The target was a bacterial four-helix bundle protein. The site lay across two of its helices and an adjoining loop, where nonpolar side chains were flanked by charged and polar ones.

Target sequence: MFIPGICLCDCVGDGVSECVGEQKISDPTQLEVYKMAHELTILIYKLTANFPKEELFGLSSQMKRAASSICANLMEGSYRNNTKEFRQFCGIARGSAGELKYFLILSSDLGYLDKNIAMGLITKTDTISKMIYGLIKSLERKI

Starting 64-residue minibinder: GEEEQDLSLIVALIMGNPEAKEAVENGKLLSKELKEELIKSLSKYFSEEEIEEAFEYLDKKAQQ

Predicted complex (target, then binder):
């Protein structure tokens, strides 16, 4: 059972054995950071469709890969059913956010992406990165 | 459906603009000048009808 933005471990602190909060992470699509990253990915797909055709297998492809990798790694980590591995995949997801941030800067500097739009997407990417970092720190306390 | 998803995406893009975010968070309407600038940027990707719908949504939310 998932509730958006809810603690990953409901049983902690009741005086019983530590609940495997990972049983509450079985569907990461309920995480706010996942929802934000998925929305960002859809935006990247829509916006890169207007890039020059010579970028189809270059910057366009790289940006779509980096964006989608955020959610893909959160999903893969959750299917490993292991807190240590989930944290590792969250780390990879955060790395993809950093990579996407660079591509957004580059796309703006090359004139492919509107400066105002790029600025907003960079801000959203930074928020996602901070939220994943918070998730990583929460998971580290449980390892 | 797809129009509701586009509205959410357009709103997300508009709220990425610091001036727009500040206005909405302070319960203020988006200025005409800001709307014109945003339409110029967003119309490359979305129809003006969809963009205007997003402005109406944000203006209504700011007044609540």
């Amino acid at each position: 059972m998932f509730i958006p933005g809810i603690c990953l471990c409901d049983c902690v602190g009741d005086g019983v054995s530590e609940c495997v909060g990972e049983q509450k992470i079985s569907d990461p699509t309920q995480l706010e950071v996942y929802k934000m990253a998925h929305e960002l990915t859809i935006l990247i797909y829509k916006l890169t469709a207007n890039f020059p055709k010579e970028e189809l297998f270059g910057l366009s492809s790289q940006m779509k890969r980096a964006a989608s990798s955020i959610c893909a790694n959160l999903m893969e980590g959750s299917y490993r059913n292991n807190t240590k591995e989930f944290r590792q995949f969250c780390g990879i997801a955060r790395g993809s956010a950093g990579e996407l941030k660079y591509f957004l800067i580059l796309s703006s500097d090359l004139g492919y992406l509107d400066k105002n739009i790029a600025m907003g997407l960079i801000t959203k990417t930074d928020t996602i990165s901070k939220m994943i970092y918070g998730l990583i720190k929460s998971l580290e306390r449980k390892i | 459906g797809e129009e509701e998803q586009d509205l959410s995406l357009i709103v997300a893009l508009i709220m990425g603009n610091p001036e727009a975010k500040e206005a909405v968070e302070n319960g203020k309407l988006l200025s005409k000048e800001l709307k014109e600038e945003l339409i110029k940027s967003l119309s490359k990707y979305f129809s003006e009808e969809e963009i205007e719908e997003a402005f109406e949504y944000l203006d209504k939310k700011a007044q609540q």

All structures and outcomes described here were computed, and remain predictions that no measurement has verified.

The binder initially met the site mainly through its first and third helices. Its Leu9 and Leu13 lay against target Leu43, Leu42 against target Ile117, and Tyr45 against target Leu47, with polar contacts around them. Each candidate was made from the incumbent, the best design so far, and compared with it. Substitutions always refer to the binder.

The first candidate, alanine 12 to isoleucine, looked like a better binder than the starting design in the model. On the first helix, alanine had only grazed target Glu39 and Lys124, whereas isoleucine packed against both and reached Leu43. The larger side chain may have helped by covering the leucine and the aliphatic stems of the charged residues. This candidate became the incumbent.

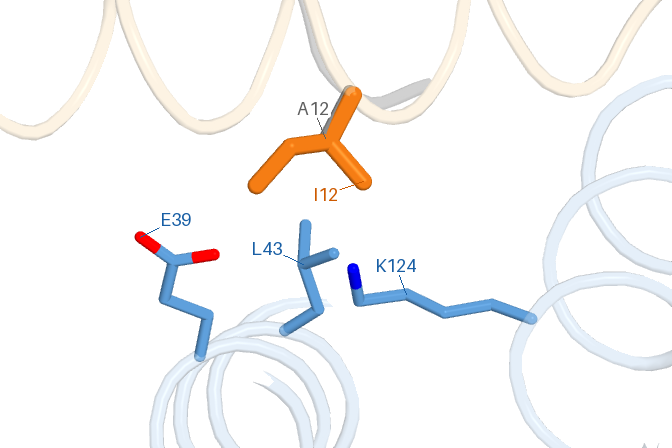
Alanine 12 to isoleucine beside target Glu39, Leu43 and Lys124, with the old side chain gray, the new one orange and target residues blue. The close-ups each come from a single predicted structure, whose polar contacts are dashed; the text goes by what most predictions agree on, which may be fewer bonds.

Proline 18 to asparagine, together with phenylalanine 46 to methionine, amounted to a large downgrade in predicted binding. Pro18, on the second helix, had brushed target Met119, and Phe46, in the loop after the third helix, had rested on target Lys46. The candidate could not be placed reliably on the target, and the blame could not be divided between its substitutions.

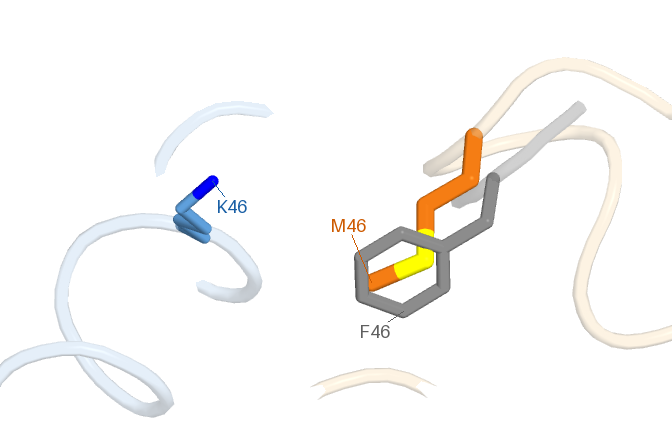
Phenylalanine 46 to methionine, shown with target Lys46.

With isoleucine 12 to proline, predicted binding deteriorated sharply. The packing against target Glu39, Leu43 and Lys124 gave way to no dependable arrangement at all. Proline lacks the amide hydrogen that a helix needs, so it probably distorted the first helix.

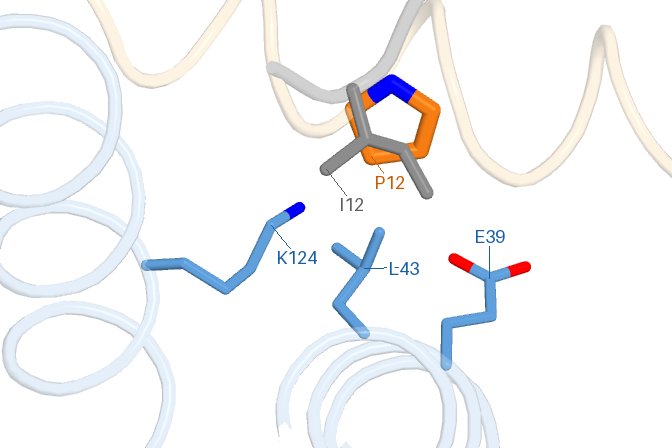
Isoleucine 12 to proline beside target Glu39, Leu43 and Lys124.

The isoleucine 12 to glycine candidate was predicted to bind about as well as the incumbent, which was retained. Glycine kept only a faint touch on target Lys124, and binder Tyr45 lost target Asn50. However, binder Ser8 gained a hydrogen bond to target Glu39, the Gly16 backbone gained one to target Thr123, and Glu37 packed against target Asn116. These gains may have compensated, and bulk at position 12 was evidently not essential.

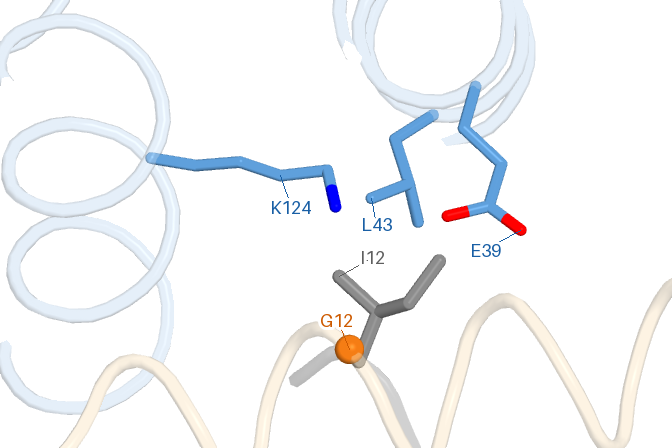
Isoleucine 12 to glycine beside target Glu39, Leu43 and Lys124.

For leucine 13 to histidine, predicted affinity came out far behind the incumbent's. This first-helix leucine had nestled among target Leu43, Ile117 and Leu121, and with histidine no credible complex emerged. Burying a polar ring among purely hydrocarbon side chains would probably have left its nitrogens without hydrogen-bond partners.

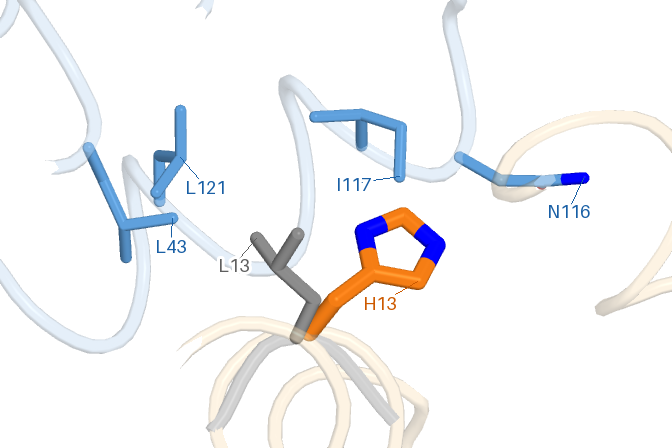
Leucine 13 to histidine, overlaid on the earlier design's pose, with target Leu43, Asn116, Ile117 and Leu121.

The glutamate 37 to glutamine candidate looked neither better nor worse in predicted binding, and was not adopted. On the third helix, glutamate had hydrogen-bonded to target Asn116, which glutamine scarcely reached. That bond apparently contributed little, as is common where water competes for polar groups.

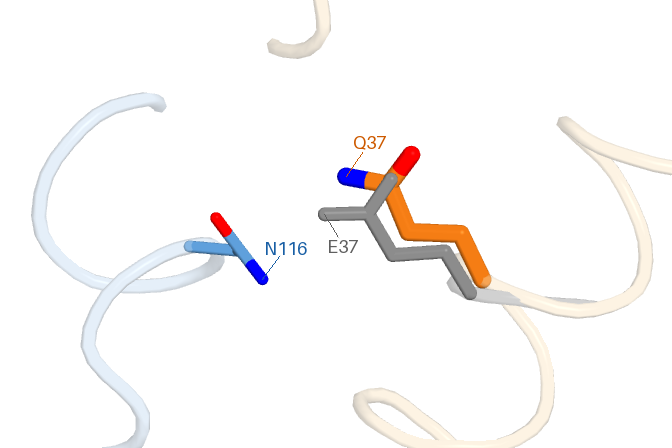
Glutamate 37 to glutamine beside target Asn116.

Aspartate 6 to tyrosine was a predicted downgrade. Near the start of the first helix, aspartate had formed a salt bridge with target Lys46, while tyrosine made only glancing contact. The loss of the complementary charge was the likely cause.

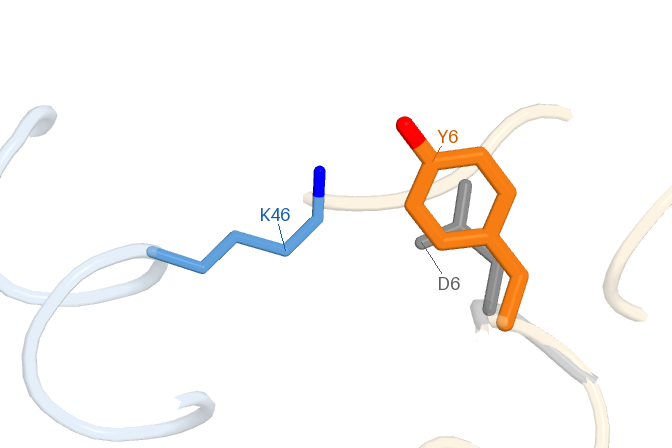
Aspartate 6 to tyrosine beside target Lys46.

With tyrosine 45 to leucine, modelled binding deteriorated. From the third helix, tyrosine had spanned target Leu47, Asn50, Asp114 and Ile117, but leucine retained only Leu47 and Ile117. Binder Ser41 and Leu42 also lost their packing on Ile117, and new contacts from Ser8, Leu9 and Pro18 did not make up the difference. A branched aliphatic group seemed to cover this patch less well than a broad ring.

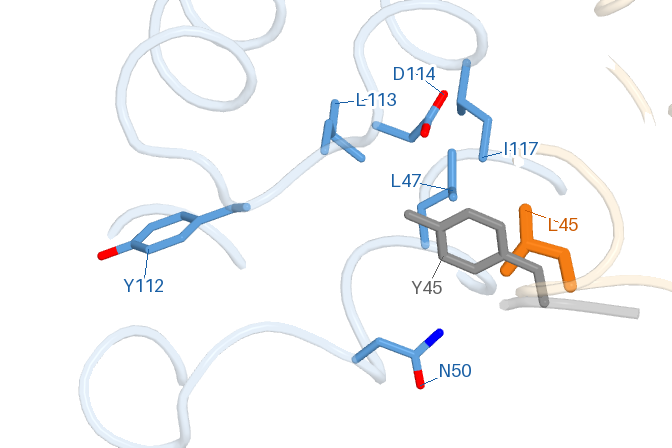
Tyrosine 45 to leucine among target Leu47, Asn50, Tyr112, Leu113, Asp114 and Ile117.

The serine 41 to asparagine candidate was predicted to bind less well. The small third-helix serine had hydrogen-bonded to target Asp114 and Asn116 while packing against Ile117. Asparagine made neither bond, and binder Leu13 lost its contact with Ile117 too. Although still polar, the amide may have been too bulky for a space that suited a hydroxyl.

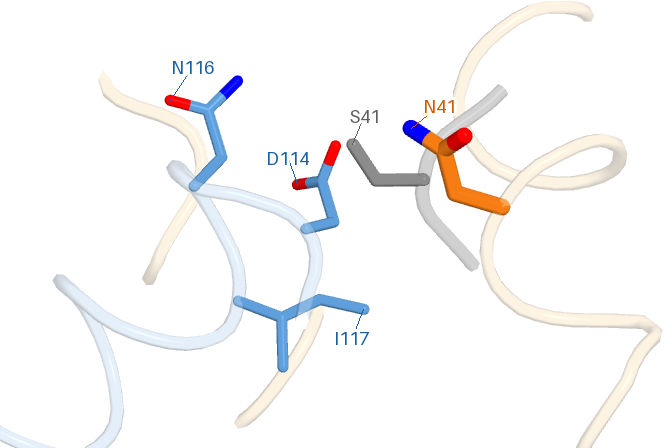
Serine 41 to asparagine beside target Asp114, Asn116 and Ile117.

For phenylalanine 46 to histidine, computed affinity fell far behind. Phenylalanine had lain against target Lys46, whose long methylene chain offers a nonpolar surface, but the histidine candidate had no trustworthy bound position. A smaller, more polar ring was apparently insufficient, whether for that contact or for supporting the binder's own loop.

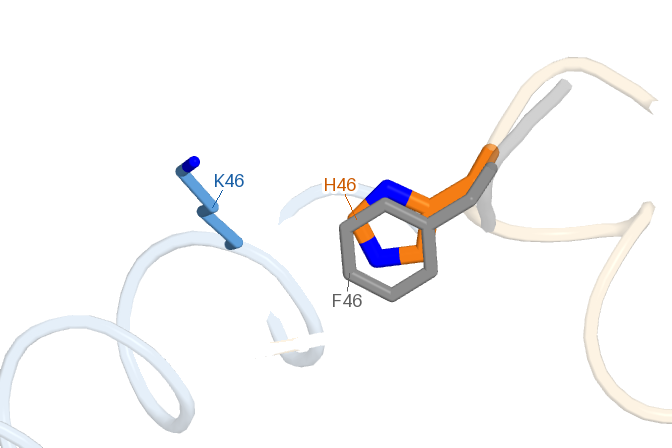
Phenylalanine 46 to histidine, shown with target Lys46.

The candidate combining leucine 9 to phenylalanine with leucine 42 to phenylalanine looked like a far better binder in the model. On the first helix, Leu9 had covered target Ile42 and Leu43, and Phe9 extended this to Glu39 and Lys46. On the third, Phe42 kept target Ile117 and added Asn116.

Elsewhere, binder Ser8 and the Gly16 backbone gained hydrogen bonds to target Glu39 and Thr123, respectively, and Leu13 reached target Gly120, although Ser41 lost its packing on Ile117. The larger rings plausibly filled the interface more completely, but neither could be credited alone. Both passed into the new incumbent.

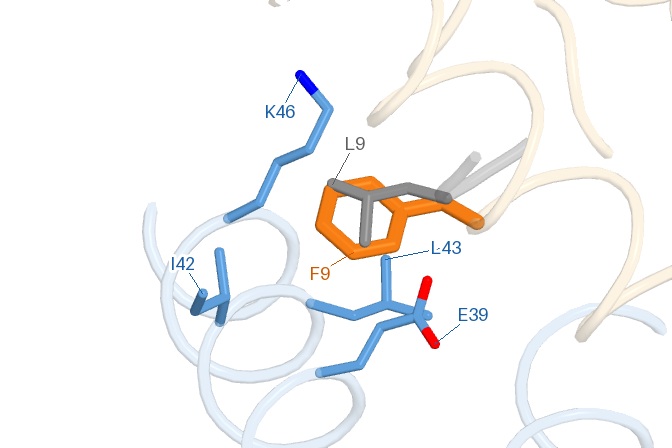
Leucine 9 to phenylalanine beside target Glu39, Ile42, Leu43 and Lys46.

Phenylalanine 9 to glycine, paired with glutamate 37 to serine, was a downgrade in expected binding. Glycine gave up the ring's broad packing and just skimmed target Leu43, which binder Ile12 now contacted, while serine lost the hydrogen bond to target Asn116. Since glutamine had shed that bond without penalty, the missing ring was the likelier cause, though it was not tested alone.

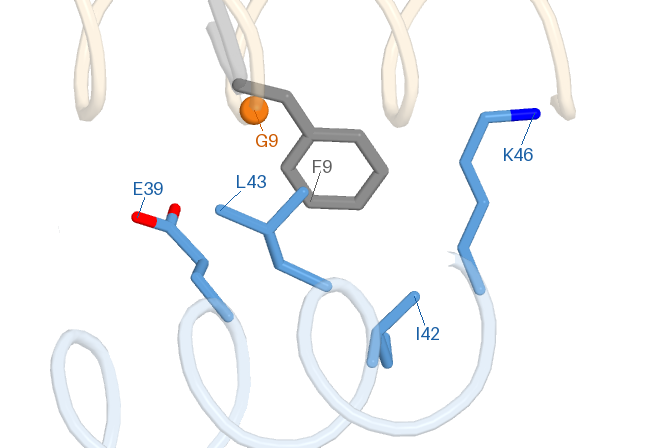
Phenylalanine 9 to glycine beside target Glu39, Ile42, Leu43 and Lys46.

With tyrosine 45 to phenylalanine, predicted binding held steady and the incumbent stayed. Both rings packed against target Leu47, Asn50 and Ile117. Together with the leucine result, this suggested that the ring mattered and the hydroxyl was dispensable.

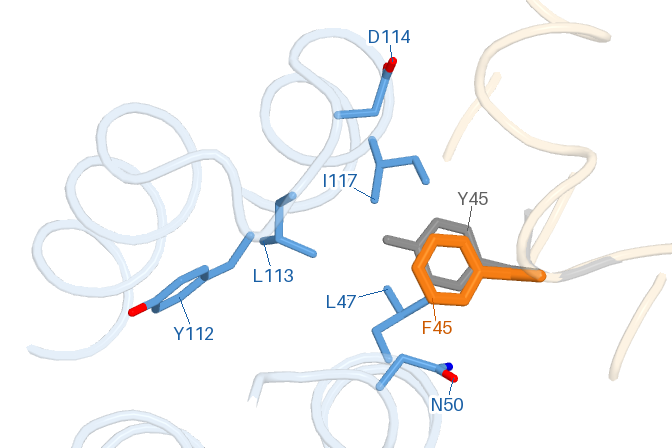
Tyrosine 45 to phenylalanine among target Leu47, Asn50, Tyr112, Leu113, Asp114 and Ile117.

The asparagine 17 to lysine candidate was expected to bind more weakly. In the loop after the first helix, asparagine had lightly touched target Asn116 and Met119, whereas lysine hydrogen-bonded to the former and packed against the latter. These added contacts did not explain the decline.

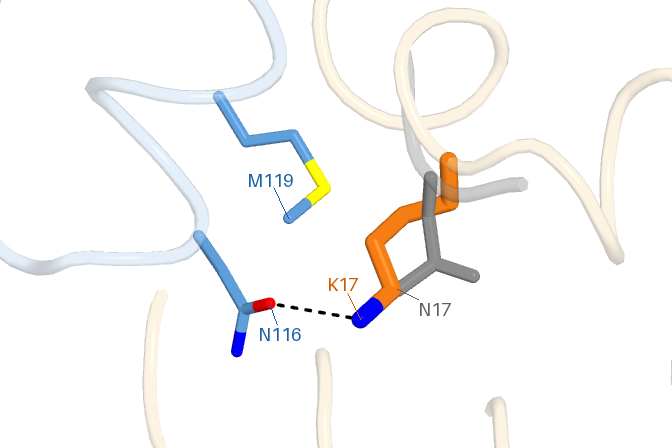
Asparagine 17 to lysine beside target Asn116 and Met119.

For phenylalanine 46 to arginine, modelled affinity came out far behind. The packing on target Lys46 was lost along with any convincing docked arrangement. Repulsion between positive charges may have contributed, but the similar results with histidine and the methionine-containing pair pointed more broadly to a need for the phenyl ring.

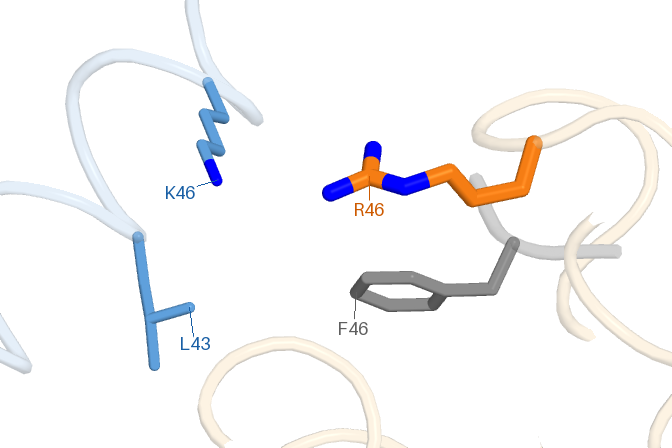
Phenylalanine 46 to arginine beside target Leu43 and Lys46.

The glutamate 50 to valine candidate looked like a better binder in the prediction and became the incumbent. Neither side chain at this fourth-helix position made lasting contact with the target, so the contacts offered no explanation. An indirect effect on the binder's fold or net charge was possible.

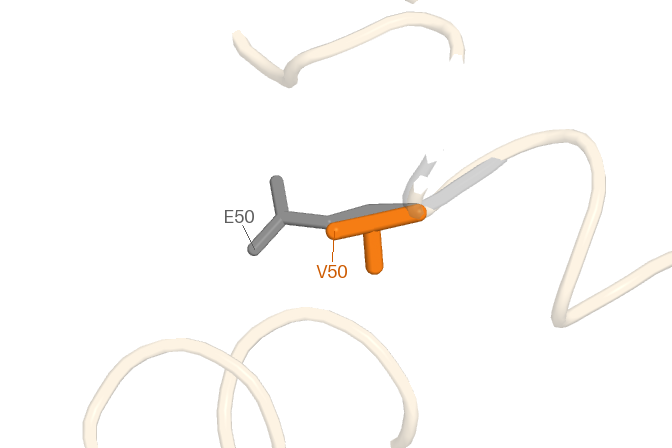
Glutamate 50 to valine, with no target residue near enough to be drawn.

Asparagine 17 to leucine was neutral for predicted binding and was not carried forward. Leucine turned light touches on target Asn116 and Met119 into packing, while binder Phe42 lost its contact with Asn116. As with lysine, more contact from this loop brought no net benefit.

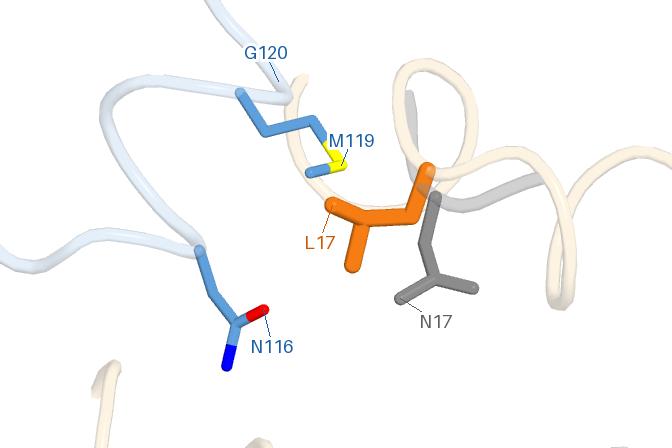
Asparagine 17 to leucine beside target Asn116, Met119 and Gly120.

With serine 8 to arginine and phenylalanine 9 to aspartate together, computed binding deteriorated greatly. Arginine lost the serine's hydrogen bond to target Glu39. Aspartate kept contact with target Leu43 and formed a salt bridge with Lys46, but surrendered the ring's wider packing and brought a negative charge close to Glu39. The salt bridge apparently could not offset these costs, although the two substitutions were not separated.

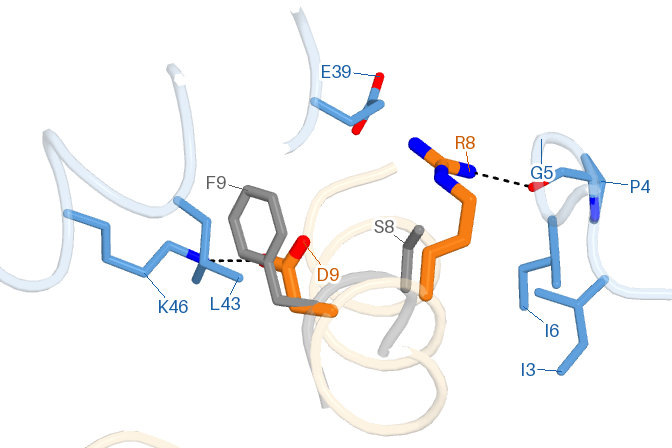
Phenylalanine 9 to aspartate and serine 8 to arginine, with target Glu39, Leu43, Lys46 and nearby N-terminal residues.

The glutamate 22 to alanine candidate was predicted to bind about equally well, leaving the incumbent in place. Neither residue at this second-helix position engaged the target consistently, which fitted the lack of effect.

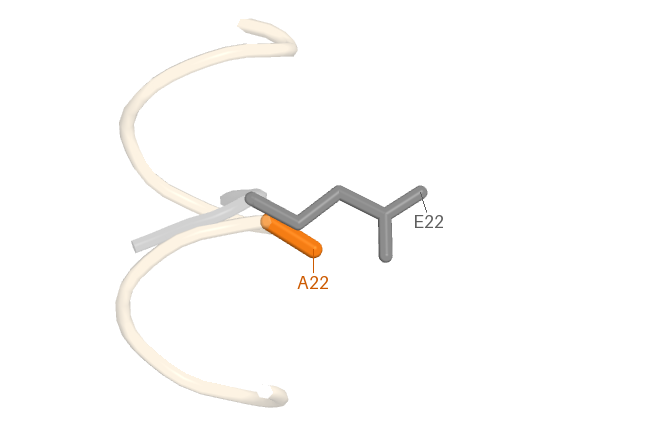
Glutamate 22 to alanine, with no target residue near enough to be drawn.

The best design overall carried alanine 12 to isoleucine, leucine 9 to phenylalanine, leucine 42 to phenylalanine and glutamate 50 to valine. Its interface was modelled with confidence, and it was predicted to bind far better than the starting design.

Final sequence: GEEEQDLSFIVILIMGNPEAKEAVENGKLLSKELKEELIKSFSKYFSEEVIEEAFEYLDKKAQQ

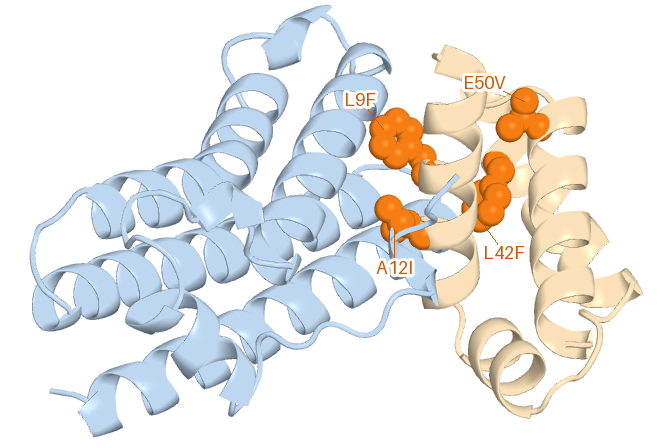
The final complex, with the target pale blue, the binder pale orange and side chains that differ from the start as orange spheres.

The predictions favored a binder that covered the target's nonpolar surface with leucine at position 13, against Leu43, Ile117 and Leu121, and with aromatic rings around it. These were the binder's Phe9 and Phe42, favored as a pair, tyrosine or phenylalanine at 45 over target Leu47, and Phe46 against target Lys46. Among polar contacts, they favored binder Asp6 opposite target Lys46 and a small serine at 41 beside target Asp114 and Asn116. Isoleucine outperformed alanine at 12, though glycine matched it, and valine was preferred at 50 for reasons unresolved.

Binder position 37 tolerated the loss of its hydrogen bond, position 22 accepted alanine, and extra contacts from 17 earned nothing. The predictions argued against proline within the first helix, polar or charged replacements at 13 and 46, a larger amide at 41, loss of the charge at 6, and removal of the ring at 45 or, less certainly, at 9.